Mutating a minibinder against dihydrodipicolinate synthase

The starting design was a 77-residue minibinder that sat against dihydrodipicolinate synthase by pairing its strands with the target's. Every structure and every effect on binding described here came from computation, and none was measured.

Target sequence: MLPSTVSLIKENVGSIIIGIKEATGDLTRVEPIKNMCGDDFMMWSGDDSTGSEFVLLGGDGVISVTANVAPLKMNLIMEAALAKDRKKVEEENEGLKGVHEELFCQANPIPVKWALWKMGRVEEGIRGPLTVLEEEYWGRVEKALEEAGIL

Starting design: GEVDVDPQYIAINSDYRGQVYPEPLPDDDDDVTVEPIFQDGPDTLLVLITIPDDDGTMEFVAKVTKEQFRELREAVQ

In silico complex, binder last:
Amino acid sequence: MLPSTVSLIKENVGSIIIGIKEATGDLTRVEPIKNMCGDDFMMWSGDDSTGSEFVLLGGDGVISVTANVAPLKMNLIMEAALAKDRKKVEEENEGLKGVHEELFCQANPIPVKWALWKMGRVEEGIRGPLTVLEEEYWGRVEKALEEAGIL
Amino acid sequence: GEVDVDPQYIAINSDYRGQVYPEPLPDDDDDVTVEPIFQDGPDTLLVLITIPDDDGTMEFVAKVTKEQFRELREAVQ
């Protein structure tokens, strides 16, 4: 969506719209949209791989697939990003890069639903999802979760 | 309650800056969806409105009452 289109939506749809989810991962869009729409219009990243840089560049937060499996870790990253602490953002996000990548090894939300099921397998008697994540990706997703300290 | 927002949602400040909202994971593939992402008060929600278009998905965040949320969800279902 073009920045001028975002501004028109805000002006014409009325007061219930407070912002957008920007999911393209194109970080060059942050400044133009903020300049056209003003500080009251919120922007959330919808692309986990670039979400922390999005906020460092002036974005307002994330609507995150990774946050389904690691909400507290994502919150720490966003606190650091709001404080403009690039070193801490880099340190905290490094362990999640595998998760950001592998949760898209197939179409969203297939891998993250599998991951959530796997996280619940620590309870006795819980069976995996029957159908959707191809078996060839099970190890990759599980390894990413383990390396992130989630499993 | 009437709208069940996952307790994993964490608010960093009252002006929505720095918020991390877990992506809603609806089970269906409806063209337009309205999903809560945060409860901002006893009667106030933030909702993600997802609208398909030719180049991808248009996604807006709206601040609504619980009654408005039900009306929006019924209108798109």

The binder's first strand and flanking loops, from G18 to E23, made backbone hydrogen bonds with target D60, V62 and S64. Its fourth strand, from E59 to K63, did the same with target I16, I18, G19 and K21. Binder Y21, I37, L46, L48 and V61 covered a hydrophobic surface formed by target I18, W44 and I63, while binder L25 and D27 reached toward target K113. Each mutant was built on, and compared with, the best design so far, called the incumbent.

With I10V/E59I in place, predicted binding stayed level. Binder position 10 only grazed the target with either residue. On the fourth strand, isoleucine gave up the salt bridge from E59 to target K21 but kept the packing and backbone hydrogen bond, suggesting that the charge was dispensable. The starting design remained the incumbent.

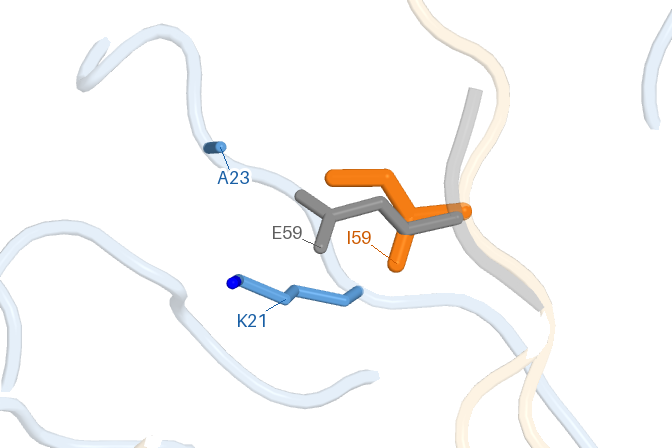
E59I beside target K21 and A23, with the old side chain in gray, the new one in orange and target residues in blue. Dashes in these pictures mark polar contacts in a single prediction; the text follows the consensus of the predictions, so the two can differ.

For the V20T/F60Y mutant, modelled binding persisted about unchanged. Binder V20 had rested against target V62, M74 and M78, and the more polar threonine kept only M74. Tyrosine at binder position 60 retained target I17 and I20 but lost M1 and I9. The missing contacts apparently mattered little, and neither mutation was kept.

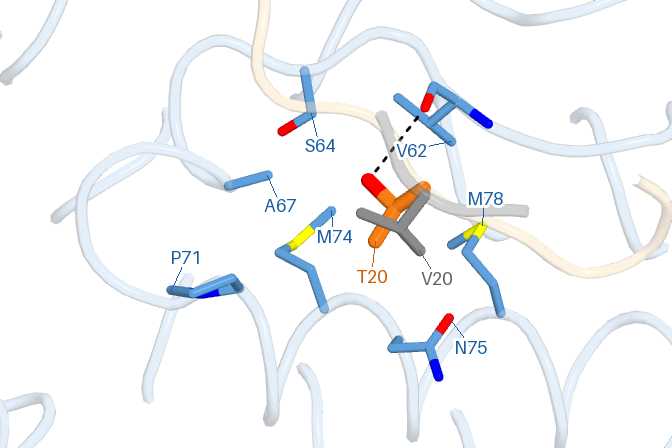
V20T among target V62, M74, M78 and their neighbours.

With L25E/V61F, the binder was predicted to hold the target less avidly. Binder L25 had nestled against target N68, P109, V112 and K113, whereas glutamate found no stable contact. Nearby, binder P22 and E23 lost their contacts with target N68, and binder D27 its salt bridge to target K113. The larger F61 spread onto target I20, K21 and I63 but left I18, and binder V5 gained target L116. Either the loosened loop or the bulky ring could have been responsible, and both mutations were dropped.

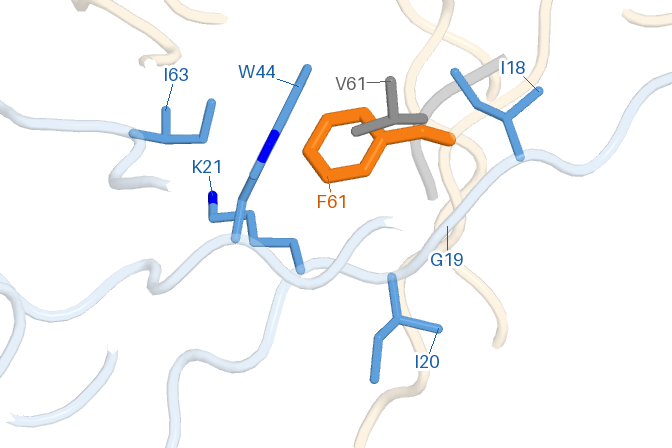
V61F with target I18, G19, I20, K21, W44 and I63.

R17I/L25A was roughly binding-neutral in the predictions. These loop mutations removed the salt bridge from binder R17 to target D60 and the steady contacts of L25. The binder shifted, losing contacts with target M74 and N68 while its A62 and K63 settled against target I17 and I18. The new packing may have compensated, so leucine at position 25 did not appear essential. The incumbent stayed.

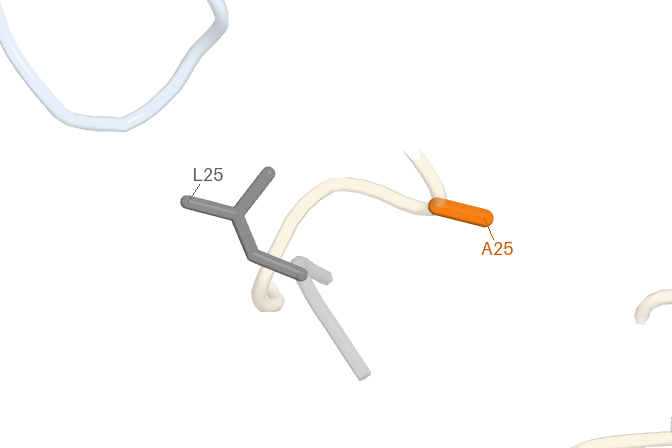
L25A with the old binder laid onto the new pose and no target residue near enough to draw.

With P22R/V61T in place, computed binding held steady, and neither mutation was adopted. Arginine lay against target A67 and N68, as the first-strand proline had. Threonine, similar to valine in shape, preserved the fourth strand's pairing and its contact with target W44. It lost packing against target I18 but added a hydrogen bond to the backbone of target G19, perhaps an even trade.

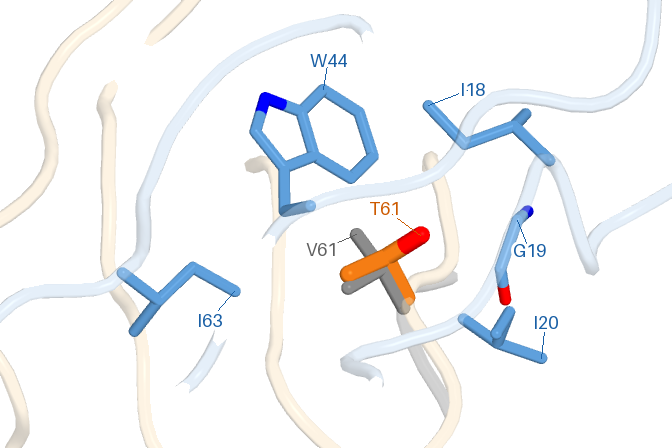
V61T with target I18, G19, I20, W44 and I63.

For the V61R/A62I mutant, predicted binding deteriorated sharply, and it was discarded. Binder V61 had lain against target I18 and W44, and binder A62 against target I16. The mutant could not be placed reliably, so its contacts were unknown. A long, charged arginine would plausibly be costly to bury on that hydrophobic surface, though this mutant alone could not separate it from the added bulk at position 62.

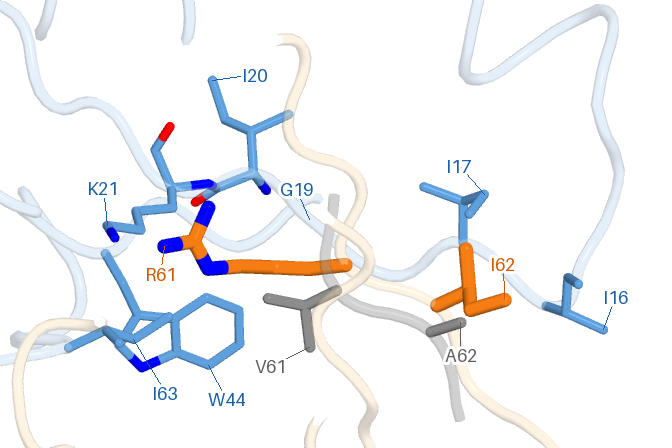
V61R/A62I laid onto the earlier design's pose, with target residues including I16, I17, W44 and I63.

With I10V/L46A, the binder was expected to bind less tightly, and the incumbent stood. Alanine on the third strand no longer reached target I18. The binder shifted, its Y21 and I37 came off target I63, and its G18 lost the backbone bond to target D60. Position 10 remained marginal and I10V had been tolerated earlier, which pointed to the shortened side chain at position 46 as the likelier cause.

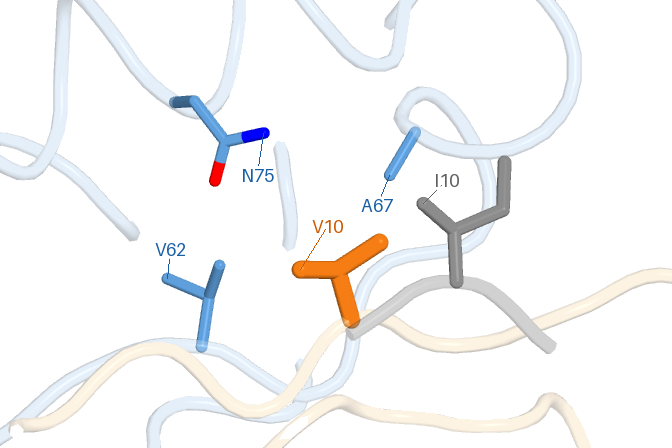
I10V near target V62, A67 and N75, with the old binder laid onto the new pose.

R17E/Y21R was a predicted loss for binding and was not kept. Binder Y21 had covered target W44 and I63 while its backbone paired with target V62 and S64, and binder R17 had bridged to target D60. Neither replacement held a lasting contact, and the binder sat in a different pose. Losing the aromatic ring probably hurt, although placing a negative charge near target D60 may also have contributed.

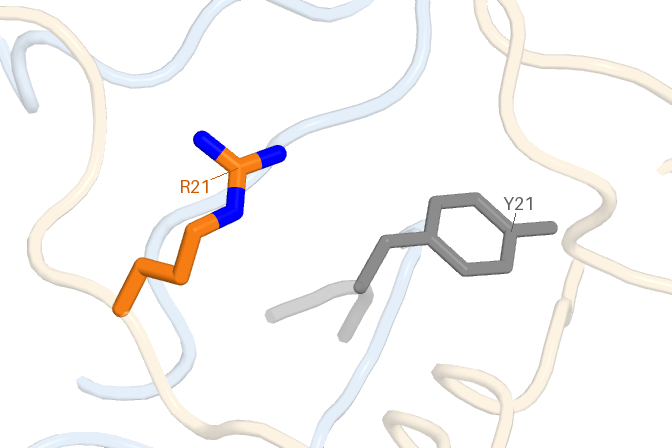
Y21R with the old binder laid onto the new pose and no target residue close enough to show.

With Y16L/E59Q in place, modelled binding stayed about level. Binder Y16 had leaned on target I18 from a loop, whereas leucine only brushed target I18, M42 and W44. Binder K63 took over from L46 in packing against target I18. Glutamine replaced the salt bridge to target K21 with a hydrogen bond, again suggesting that position 59 needed no charge. The incumbent was unchanged.

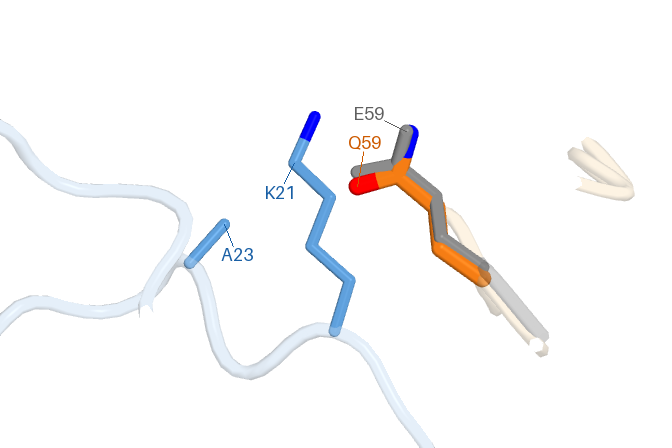
E59Q beside target K21 and A23.

For the I12L/V20I mutant, computed binding remained much the same. Binder position 12, in the first helix, lost target N75, and position 20 lost target V62, M74 and M78. The binder shifted, giving up its Q19 backbone bond to target V62 and some packing against target N68, while its K63 gained target I18. The contacts did not explain why these losses cost so little. Neither mutation was carried forward.

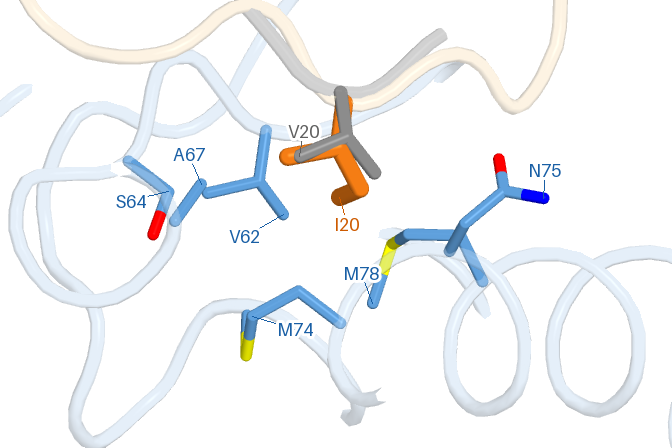
V20I with target V62, S64, A67, M74, N75 and M78.

With Q19I/E23D, the binder was predicted to bind more avidly. Both positions lay in loops flanking the first strand. Isoleucine kept the backbone bond to target V62. Aspartate kept the salt bridge to target K21, the backbone bonds to target S64 and N68 and the packing against target V65, and it added target I63. Binder L25, meanwhile, let go of target K113. The shorter acid may have fitted more snugly, or the branched isoleucine may have favored an extended backbone, but their effects were not separated. This mutant became the incumbent.

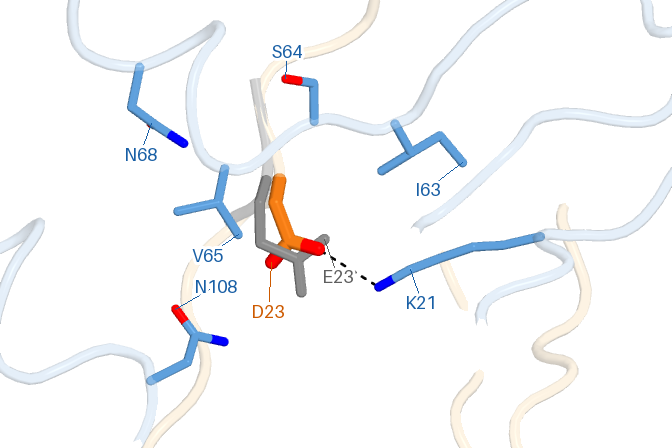
E23D with target K21, I63, S64, V65, N68 and N108.

V20A/P22A was a gain for predicted binding. In the incumbent, binder V20 touched target V62, M74, N75 and M78. Alanine kept only M74 and N75, but its backbone now hydrogen-bonded to target N75. Binder A22 retained the proline's contacts with target A67 and N68. A smaller side chain may have let the first strand settle closer, and removing proline may have eased its geometry. Both mutations joined Q19I/E23D in the new incumbent.

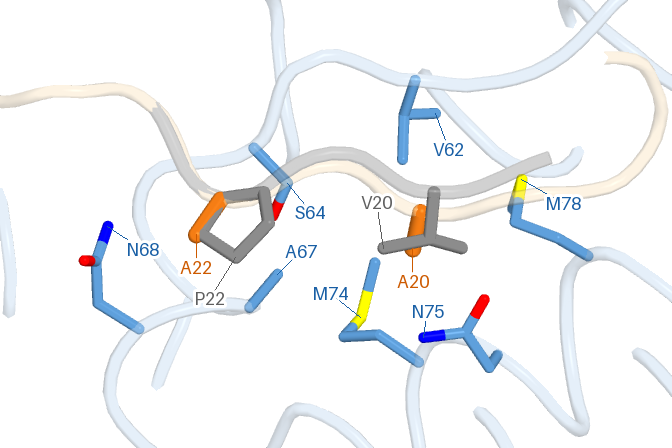
V20A/P22A with target residues including A67, N68, M74 and N75.

With E59N/A62I in place, expected binding stayed level, so the incumbent remained. Asparagine lost the salt bridge to target K21 but kept the backbone bond and packing. Isoleucine extended binder position 62 from target I16 onto I17. Its tolerance here, though in a changed background, suggested that arginine had been the main problem in V61R/A62I.

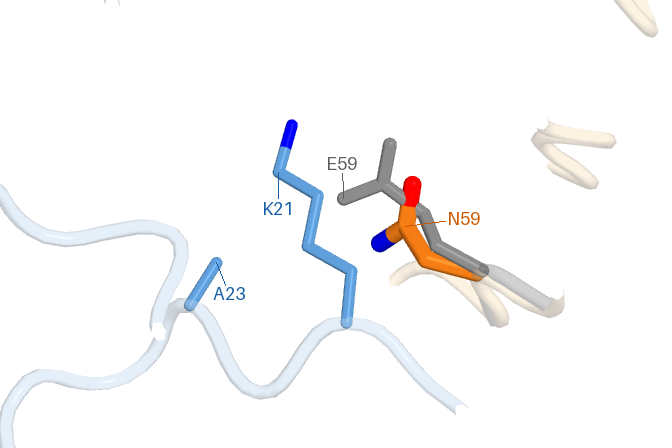
E59N beside target K21 and A23.

For the A20E/L46Q mutant, modelled binding deteriorated greatly, and it was set aside. The binder adopted a different pose in which E20 had left target M74 and N75 and merely skimmed target K113. Binder Q46 made only glancing contact with target I18 and W44. Both mutations put polar groups into largely hydrophobic surroundings, where the cost of shedding water could account for the loss.

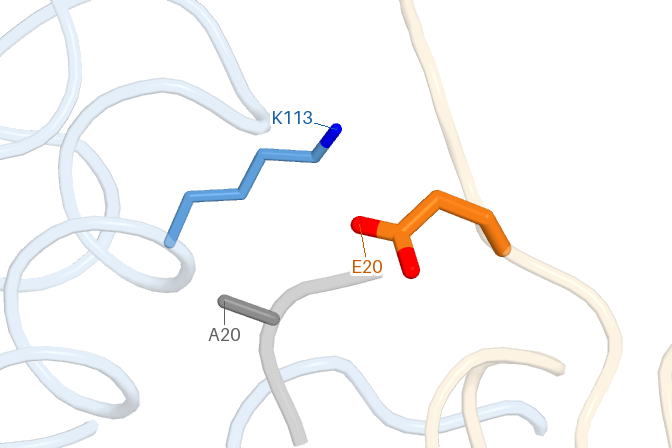
A20E near target K113, with the old binder laid onto the new pose.

With L48Y/K63I, the binder was predicted to bind far less avidly. On the third strand, tyrosine kept the leucine's contacts with target K21 and I63 and added a hydrogen bond to that lysine. Isoleucine at binder position 63 lay against target I18 but lost the backbone bond to target I16. Binder V32 and I49 gained target I9 and V13, while binder D23 lost packing against target S64. Frayed strand pairing or crowding by the ring may have outweighed the gains, though the contacts did not clearly explain so large a drop. Neither mutation was kept.

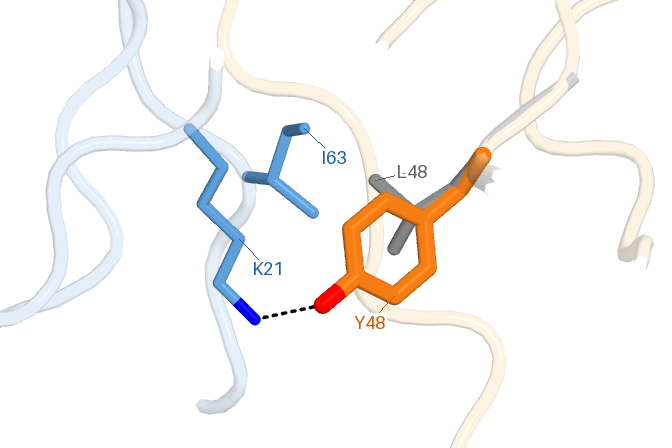
L48Y with target K21 and I63.

E59S/A75L was computed to be about binding-neutral, leaving the incumbent in place. Serine, like the other replacements at binder position 59, kept the backbone bond and packing with target K21 without the salt bridge. In the binder's second helix, leucine reached target L8 where alanine had made no stable contact, with no evident benefit.

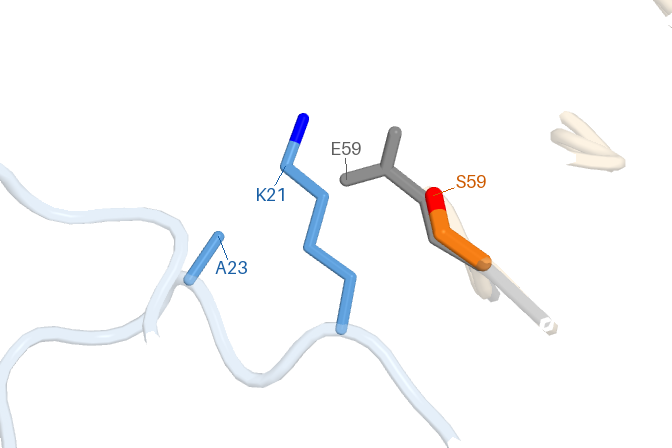
E59S beside target K21 and A23.

The best design overall carried Q19I/V20A/P22A/E23D. It was predicted to bind far better than the starting design, and its interface was modelled with confidence.

Final design: GEVDVDPQYIAINSDYRGIAYADPLPDDDDDVTVEPIFQDGPDTLLVLITIPDDDGTMEFVAKVTKEQFRELREAVQ

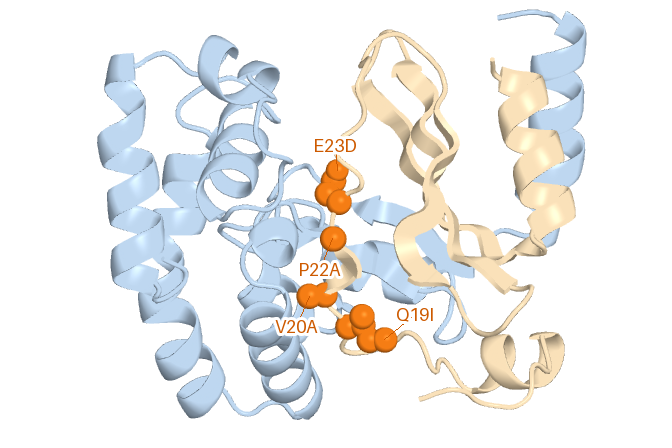
The whole final complex, with the target in pale blue, the binder in pale orange and side chains that differ from the start as orange spheres.

The predictions favored a binder that paired its backbone with the target along both I16 to K21 and D60 to S64, with hydrophobic cover over target I18, W44 and I63. On the binder, that meant an aromatic Y21, leucines at positions 46 and 48, and a compact branched residue, valine or threonine, at 61. Around the first strand, they favored isoleucine at 19 together with aspartate at 23, facing target K21, and alanines at 20 and 22. Binder position 59 accepted varied side chains, all of which kept its backbone bond to target K21.

Mutations came in pairs, so blame for any single one remained an inference. With that caution, the predictions argued against charged residues at binder positions 20, 21 and 61, a small or polar residue at 46, and the combinations R17E/Y21R, L25E/V61F and L48Y/K63I. Extra contacts at the edges seemed to count for less than intact strand pairing around a well-fitted hydrophobic centre.